Designing a minibinder for an actinomycete hydrogenase maturation protease

A methionine near the start of a target helix is the centrepiece of the binding site on this hydrogenase maturation protease from Actinomycetes. Around it lie a histidine, a tyrosine, several leucines, two arginines and a glycine-containing loop.

Target sequence: MAVTSRVLIAGIGNVFHSDDGFGVEVISRLSTRDLPPEAVVADYGIRGMHLAYELLDGGYEFTIFVDTIQRGGEPGTVYVLDADPAAEVGGDEHTDEGPVLDGHGMHPAAVLALLRRLGGTPGRVFVVGCEPLTVAEGMGLSDPVSAAVDEAARQVRVLVSDMLERGGTDVSWNSR

Starting binder, 64 residues: SRERVERKFRVLAEEMEKFREAGRDDPYMRRELREDFLFFLRKFTSDPEIRRRYREMIEEIFGQ

The two are predicted to dock like this:
């Protein structure tokens, strides 16, 4: 019998904008054999509509976004967030519906807002993020963000394992 | 039903309009957005009239 997918791990970002390629790089590190078969790992880049459709269709219990997060910390800091605050991690108080793409793709909050308008649900949502040094045009991660890729991948693996073992049991995410 | 599908495509049309100015000067972003919305259109409906109308809108906003 085929294994049912339960967790989506979605890499987000524009690889042509320096550290904004972080999520894509972490997904590349996770595409190997170190995840259980119930976890789907996928690189969405800036294709927010592909991601929204997958969430609409896939019936996932958990969604993990992997992206940069500007929270005022040191570049390279890795965050693991329970994601209803993910709409706030952009740093600005956007009270109107300004552009959701500004050169680095659709933010997780914007994807979730669109999903809700389409009548879907992402299940329980987390963000594994990294504080960027720069998102200017250019390819390749800055030194501090590049150094954070393995830690972010580890945090994703731990989070997935906890999700699948506990199945909704309370788990401390902040200690990671 | 056609009405439910139409309602969802009106939501998508609103999202496309938000990106009109954002993608104007970035050919990579325009191409990716065009393909992204065309993908969604193909997955969401097989109705040829809805496909034609929203394909035309996608091309008007993101086409060359």
């Amino acid at each position: 019998m085929a294994v049912t997918s339960r967790v989506l791990i979605a890499g987000i970002g524009n690889v042509f904008h320096s550290d904004d390629g972080f999520g894509v790089e972490v997904i590349s590190r996770l595409s190997t054999r170190d995840l259980p078969p119930e976890a789907v790992v996928a690189d969405y880049g800036i294709r927010g509509m592909h991601l929204a459709y997958e969430l609409l269709d896939g019936g996932y219990e958990f969604t993990i976004f992997v992206d940069t997060i500007q929270r005022g910390g040191e570049p390279g800091t890795v965050y693991v967030l329970d994601a209803d605050p993910a709409a706030e991690v952009g740093g600005d108080e956007h009270t109107d519906e300004g552009p959701v793409l500004d050169g680095h793709g659709m933010h997780p909050a914007a994807v979730l807002a669109l999903l809700r308008r389409l009548g879907g649900t992402p299940g329980r949502v987390f963000v594994v993020g990294c504080e960027p040094l720069t998102v200017a045009e250019g390819m390749g991660l800055s030194d501090p963000v590049s150094a954070a890729v393995d830690e972010a991948a580890r945090q994703v693996r731990v989070l997935v394992s906890d999700m699948l073992e506990r199945g909704g049991t309370d788990v401390s995410w902040n200690s990671r | 039903s056609r009405e439910r599908v139409e309602r969802k495509f009106r939501v998508l049309a609103e999202e496309m309009e938000k990106f009109r100015e954002a993608g104007r000067d970035d050919p990579y972003m325009r191409r990716e957005l065009r393909e992204d919305f065309l993908f969604f259109l193909r997955k969401f409906t097989s109705d040829p009239e809805i496909r034609r109308r929203y394909r035309e809108m996608i091309e008007e906003i993101f086409g060359q």

Two binder helices face the site. The first runs past the target's Arg117 and Leu118, and the second crosses its stretch from Ile46 to Leu56, which includes that methionine, Met49. All complexes here are modelled, so structures and binding outcomes alike are predictions, not measurements. Each mutant is made from, and compared with, the best design so far, called the working design.

Mutant 1. Phe39Ser replaces a ring on binder helix 2 that rests against the target's His50 and Tyr53. Predicted affinity sinks far below that of the starting design. No reliable binding arrangement emerges, plausibly because a small, polar serine cannot cover the two target rings.

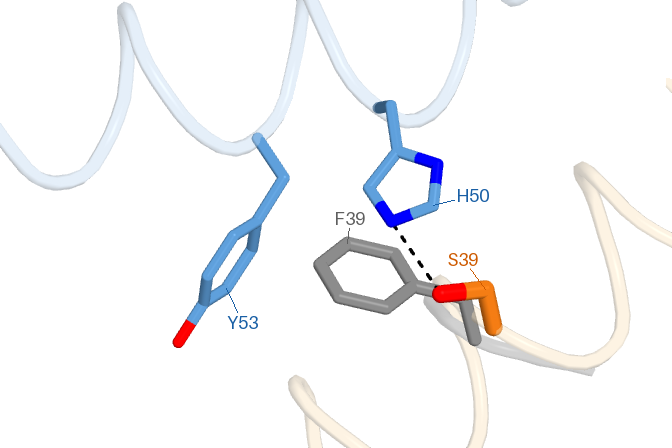
Phe39Ser, with the old side chain in gray, the new one in orange, and target His50 and Tyr53 in blue. Dashes in these pictures mark polar contacts in a single prediction; the text follows the consensus of the predictions, so the two can differ.

Mutant 2. Asp25Arg reverses a charge on helix 1, at a position without lasting target contact. Upon this substitution, the complex is predicted to form much more readily, and the mutant becomes the working design. The arginine finds no steady partner either, so contacts do not explain the gain; longer-range electrostatics may contribute.

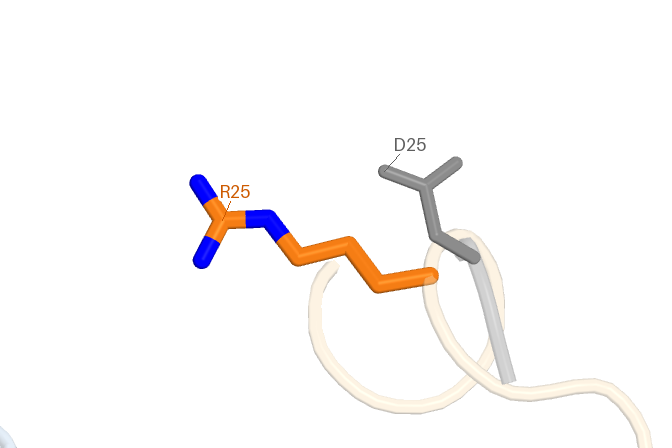
Asp25Arg, with no target residue near enough to draw.

Mutant 3. Val11Gln changes a helix 1 residue lying against the target's Arg117 and Leu118. Following the substitution, the binder is expected to bind much more weakly. Glutamine keeps neither contact, and binder Glu14 loses its salt bridge to Arg117, although a few contacts appear elsewhere. A compact nonpolar side chain probably helps seat this helix.

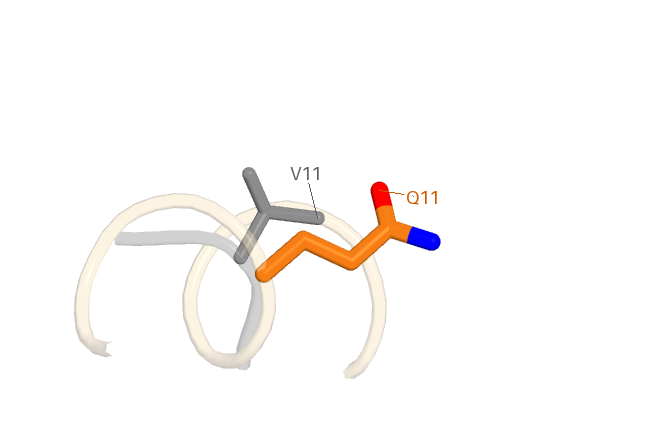
Val11Gln, with the old binder laid onto the new pose and no target residue near enough to draw.

Mutant 4. Leu12Gln and Asp36Asn alter two neighbours of target Met49. Asp36 also touches target Arg47 and hydrogen-bonds to the backbone of Gly48, Met49 and His50, and to the His50 side chain. The result is a large predicted loss of affinity, with no dependable pose. A carboxylate suits the free NH groups at a helix start, and leucine suits methionine, so either change could be responsible.

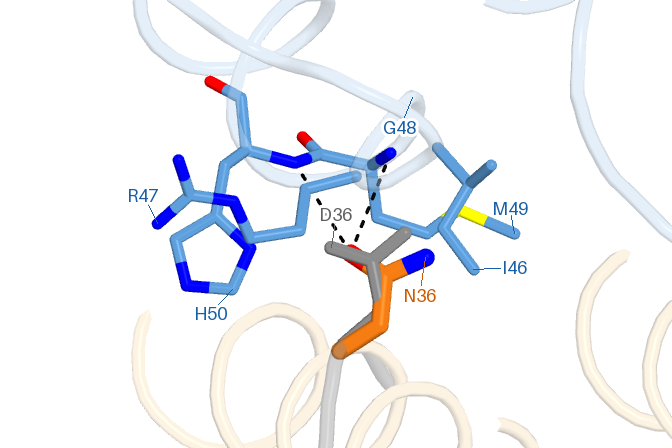
Asp36Asn beside target residues Ile46 through His50.

Mutant 5. Phe40Thr removes a helix 2 ring that touches the target's Met49, Tyr53, Leu56 and Leu118. Predicted affinity stays about level with the working design, which is retained. Threonine reaches only Met49, and binder Leu12 loses its contact there. The ring's broad reach appears dispensable in this design.

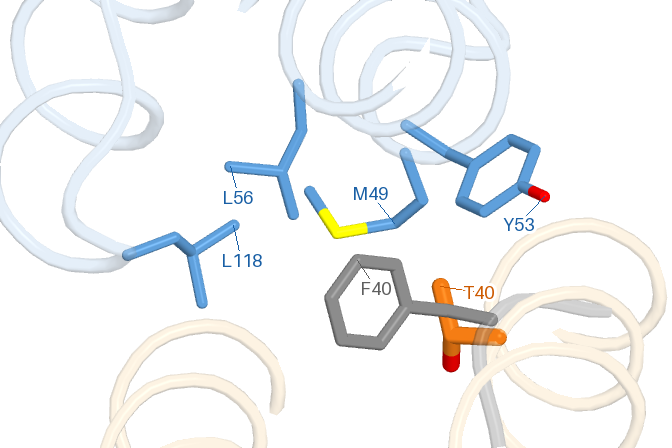
Phe40Thr among target Met49, Tyr53, Leu56 and Leu118.

Mutant 6. Lys43Tyr replaces a helix 2 lysine lying along target Tyr53. With this change, the modelled complex forms less readily. The new ring still meets Tyr53, but binder Leu12 parts from target Met49. A flexible, positive chain may fit here better than a rigid ring.

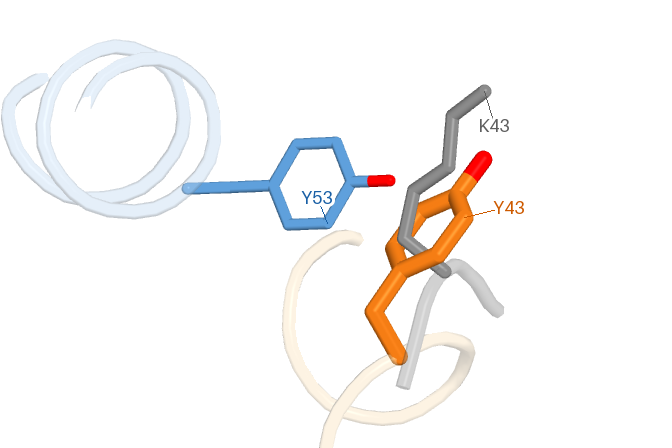
Lys43Tyr next to target Tyr53.

Mutant 7. Asp36Leu and Phe40Met change both the aspartate bonded to target Gly48 through His50 and the ring between target Met49, Tyr53, Leu56 and Leu118. Afterwards, the binder is predicted to bind far more weakly, and it cannot be placed with confidence. Leucine's side chain cannot accept hydrogen bonds, a likely cost, though this pair does not separate the two effects.

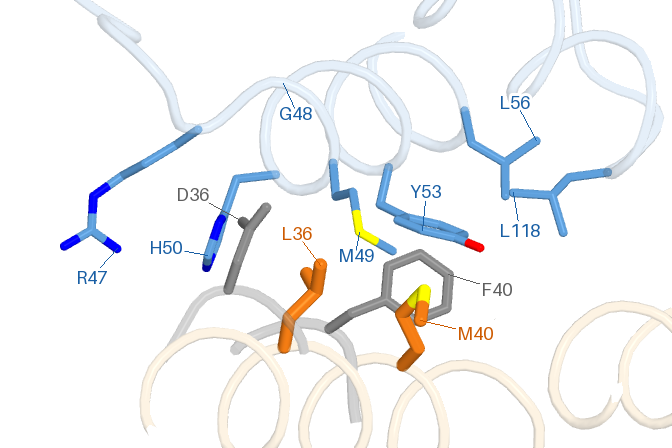
Asp36Leu and Phe40Met with target Arg47 through His50, Tyr53, Leu56 and Leu118.

Mutant 8. Glu14Asp shortens a helix 1 acid paired with target Arg117, while Arg42Glu reverses a helix 2 charge that has no regular target partner. The prediction is roughly equal affinity, and neither is carried forward. Aspartate keeps the salt bridge and Glu42 stays out of contact, which may explain the tolerance.

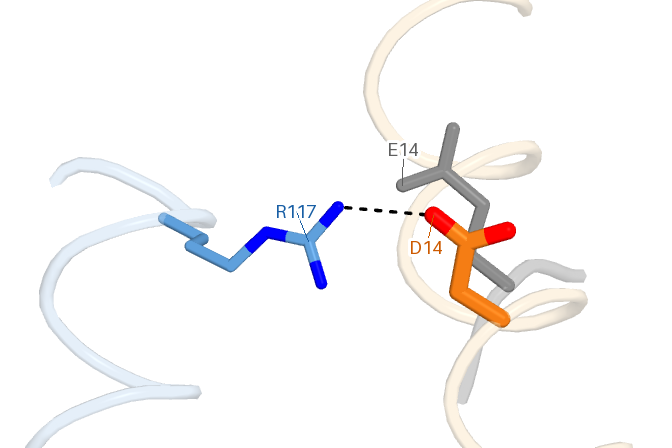
Glu14Asp beside target Arg117.

Mutant 9. Lys43Arg exchanges one positive residue for another against target Tyr53. Computed affinity holds near that of the working design, so lysine stays. Arginine preserves the contact, and binder Met29 gains one with target Gly105. Together with mutant 6, this suggests that either long, positive side chain serves.

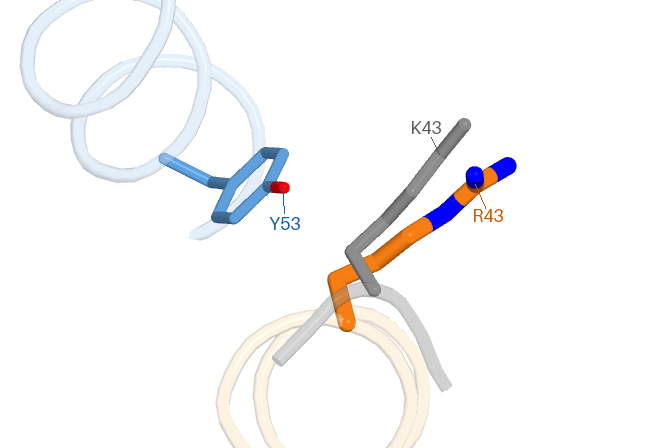
Lys43Arg next to target Tyr53.

Mutant 10. Leu12Met changes the helix 1 residue that meets target Met49. Upon substitution, the complex is expected to form more readily, and Met12 joins the working design. It still touches Met49. Binder Phe19 and Met29 gain target Gly105 and His104 respectively, and binder Glu32 pairs with target Arg47, while binder Phe40 leaves target Tyr53 and Leu56. A flexible yet nonpolar side chain may let the helices settle better.

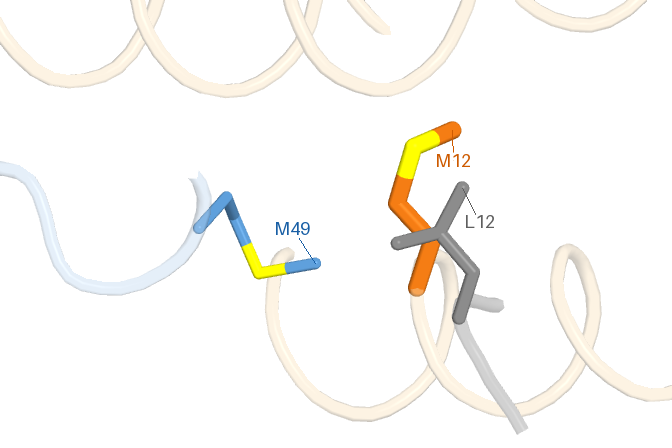
Leu12Met against target Met49.

Mutant 11. Lys18Leu replaces a helix 1 lysine that only grazes target Gly105 and Ala110, and Phe39Thr replaces the ring on target His50 and Tyr53. Following both, predicted binding is much weaker. Leu18 reaches target Pro99, Thr39 keeps only His50, and binder Asp36 loses its bond to the His50 side chain. Losing the ring is a plausible cause, given mutant 1, but Leu18 may contribute.

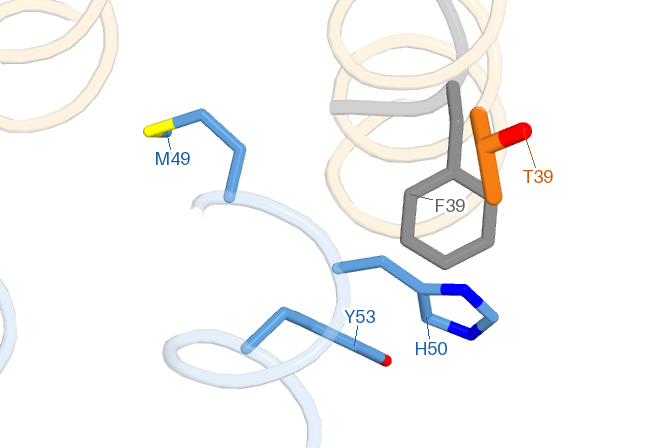
Phe39Thr with target Met49, His50 and Tyr53.

Mutant 12. Asp36Leu, now alone, replaces the carboxylate bonded to target Gly48, Met49 and His50. It gives a large predicted affinity loss and no convincing pose. This substitution is therefore sufficient to do the damage, probably because it leaves the target's backbone NH groups without a partner.

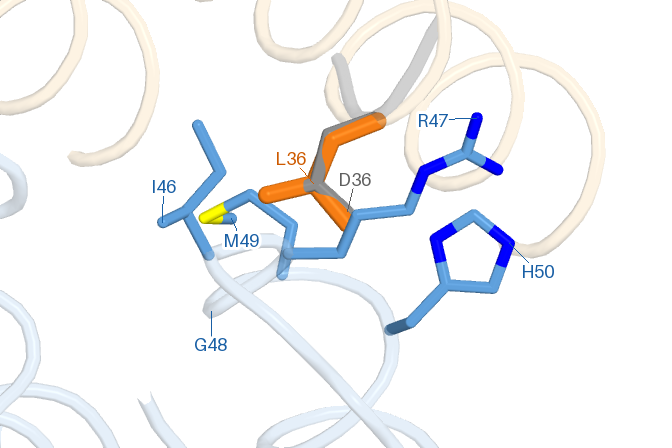
Asp36Leu laid onto the earlier design's pose, beside target Ile46 through His50.

Mutant 13. Phe9Leu on helix 1 and Ile50Thr on helix 3 change binder residues with no persistent target contact. Predicted affinity rises above that of the working design, and both are carried forward. Neither new residue engages the target, so the contacts offer no explanation, and the credit cannot be divided.

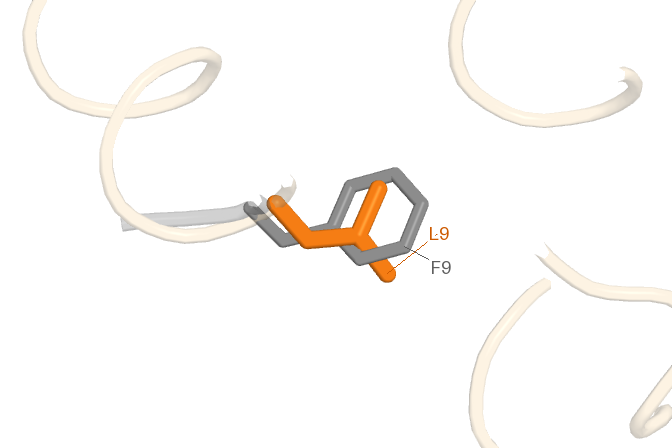
Phe9Leu, with no target residue close enough to show.

Mutant 14. Phe40Met replaces a ring that now touches target Met49 and Leu118. With methionine there, the modelled complex forms much less readily. The side chain keeps Met49 but trades Leu118 for target His50 and Tyr53, while binder Glu15 and Met29 lose target Met106 and Gly103 respectively. Since threonine is tolerated in an earlier design, a shifted interface seems a likelier cause than simple loss of the ring.

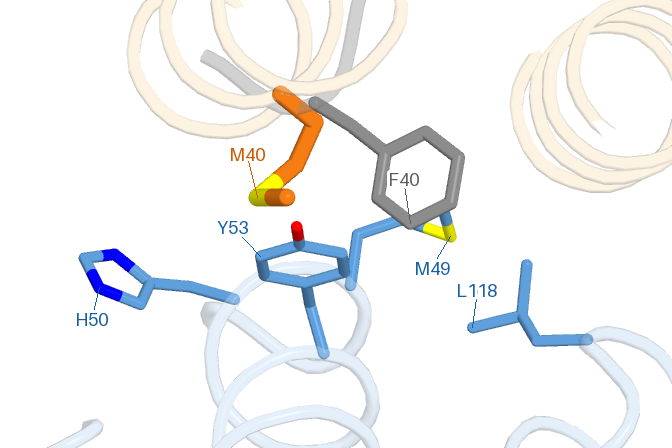
Phe40Met among target Met49, His50, Tyr53 and Leu118.

Mutant 15. Glu14Asp again shortens the partner of target Arg117, and Glu32Tyr replaces a helix 2 acid that touches target Ile46 and pairs with Arg47. After these changes, the binder is predicted to hold the target far more weakly. Asp14 keeps its bridge, whereas Tyr32 retains only Ile46, which binder Tyr28 no longer touches. Mutant 8 points suspicion toward the lost charge at position 32, without isolating it.

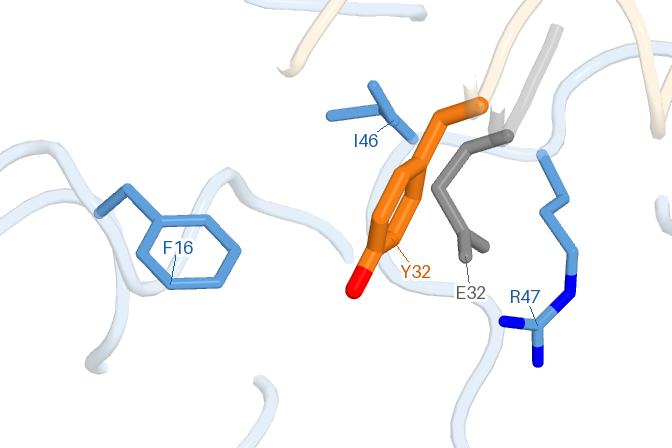
Glu32Tyr with target Phe16, Ile46 and Arg47.

Mutant 16. Tyr28Ile and Phe44Trp alter opposite ends of helix 2, where Tyr28 meets target Asn14, Phe16 and Ile46, and Phe44 meets target Tyr53. The computed result is a large affinity loss, with no trustworthy placement. Isoleucine may cover too little of the target loops, tryptophan may crowd its site, or both.

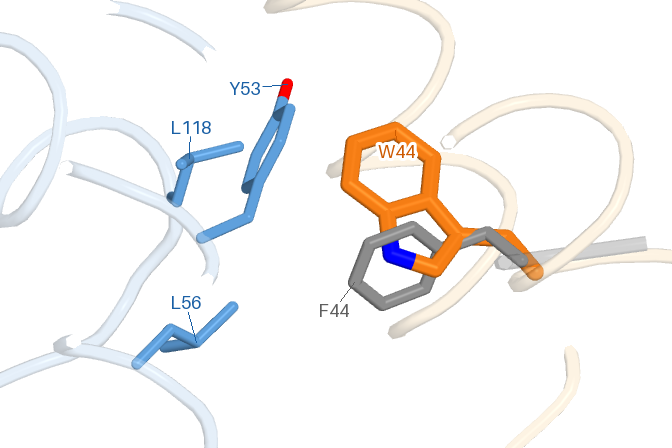
Phe44Trp near target Tyr53, Leu56 and Leu118.

Mutant 17. Phe19His changes a helix 1 ring on the target loop at Val100, Gly105 and Met106, and Phe39Gly removes the ring on target His50 and Tyr53. Predicted affinity falls far below that of the working design. His19 keeps only Val100, and Gly39 scarcely reaches His50. Both give up nonpolar contact, and glycine may also loosen its helix, so the blame may be shared.

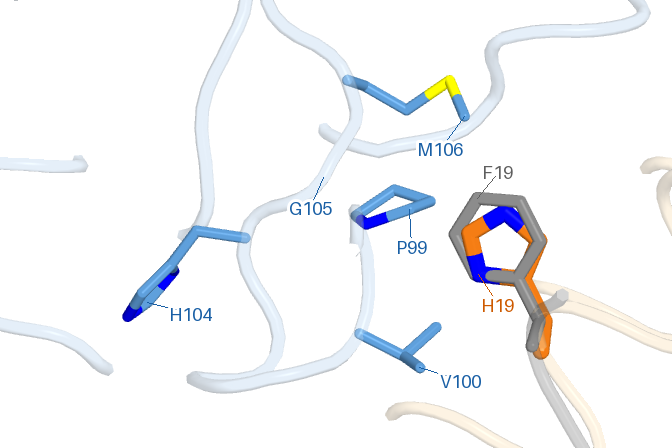
Phe19His beside target Pro99, Val100 and His104 through Met106.

Mutant 18. Phe19Tyr adds a hydroxyl to the same ring against target Val100, Gly105 and Met106. The complex is predicted to form about as readily, and phenylalanine is retained. Tyrosine keeps Val100 and exchanges the other contacts for a hydrogen bond to the backbone of target His104, apparently an even trade.

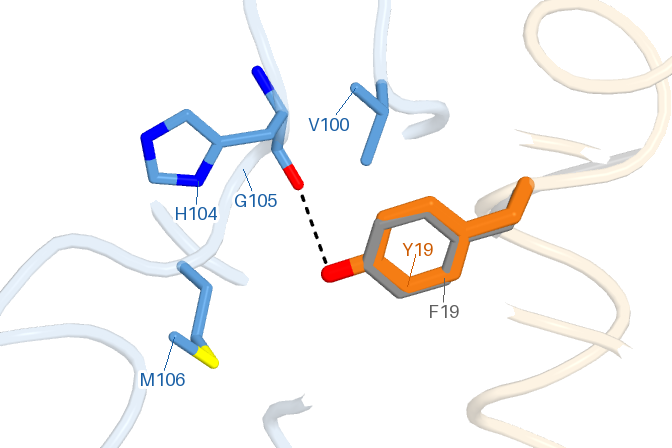
Phe19Tyr beside target Val100 and His104 through Met106.

Mutant 19. Tyr28Glu replaces the ring on target Asn14, Phe16 and Ile46, and Asp36Glu lengthens the acid bonded to target Gly48 through His50. Following these substitutions, binding is expected to be much weaker. Glu28 keeps only Phe16, and Glu36 loses the backbone bond to His50. Reduced packing or excess length could each outweigh a new salt bridge between binder Arg25 and target Asp102.

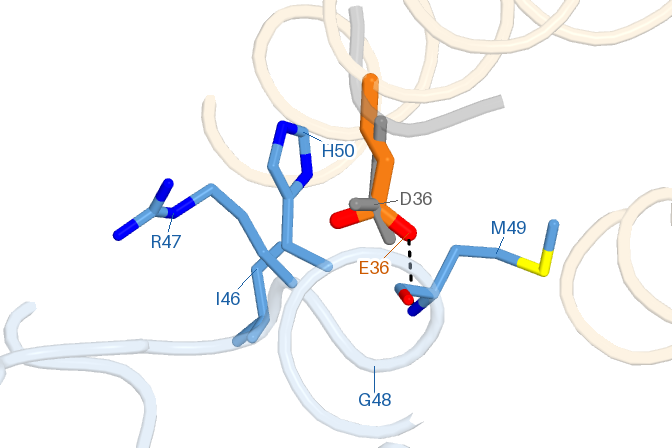
Asp36Glu beside target residues Ile46 through His50.

The best design overall is mutant 13, which carries Phe9Leu, Leu12Met, Asp25Arg and Ile50Thr. It is predicted to bind far better than the start, with a confidently modelled interface.

Final sequence: SRERVERKLRVMAEEMEKFREAGRRDPYMRRELREDFLFFLRKFTSDPETRRRYREMIEEIFGQ

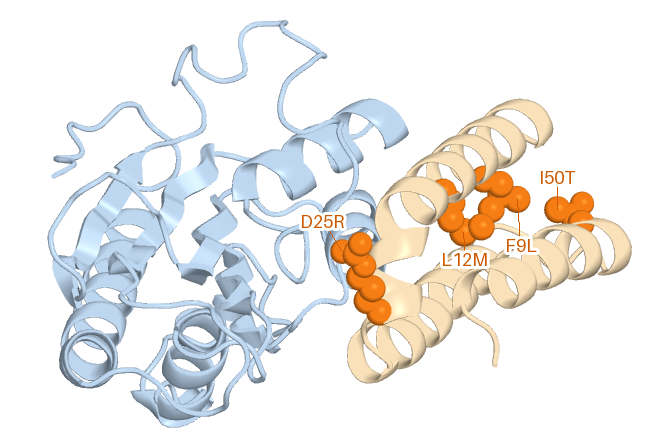
The final complex, with the target in pale blue, the binder in pale orange, and side chains that differ from the start as orange spheres.

The predictions favor a binder built around Asp36, whose short carboxylate meets the backbone of target Gly48 through His50, and Phe39, whose ring covers target His50 and Tyr53. On helix 1, they favor compact, nonpolar Val11 against target Arg117 and Leu118, methionine at 12 against target Met49, and phenylalanine or tyrosine at 19. Lysine or arginine suits binder position 43. Evidence from paired substitutions, which is less certain, supports keeping Tyr28, Phe44 and an acid at 32 facing target Arg47. Outside the interface, Arg25 and the Leu9 and Thr50 pair are favored for reasons the contacts do not reveal. The changes to avoid are leucine at 36, small side chains at 39, glutamine at 11, tyrosine at 43 and methionine at 40.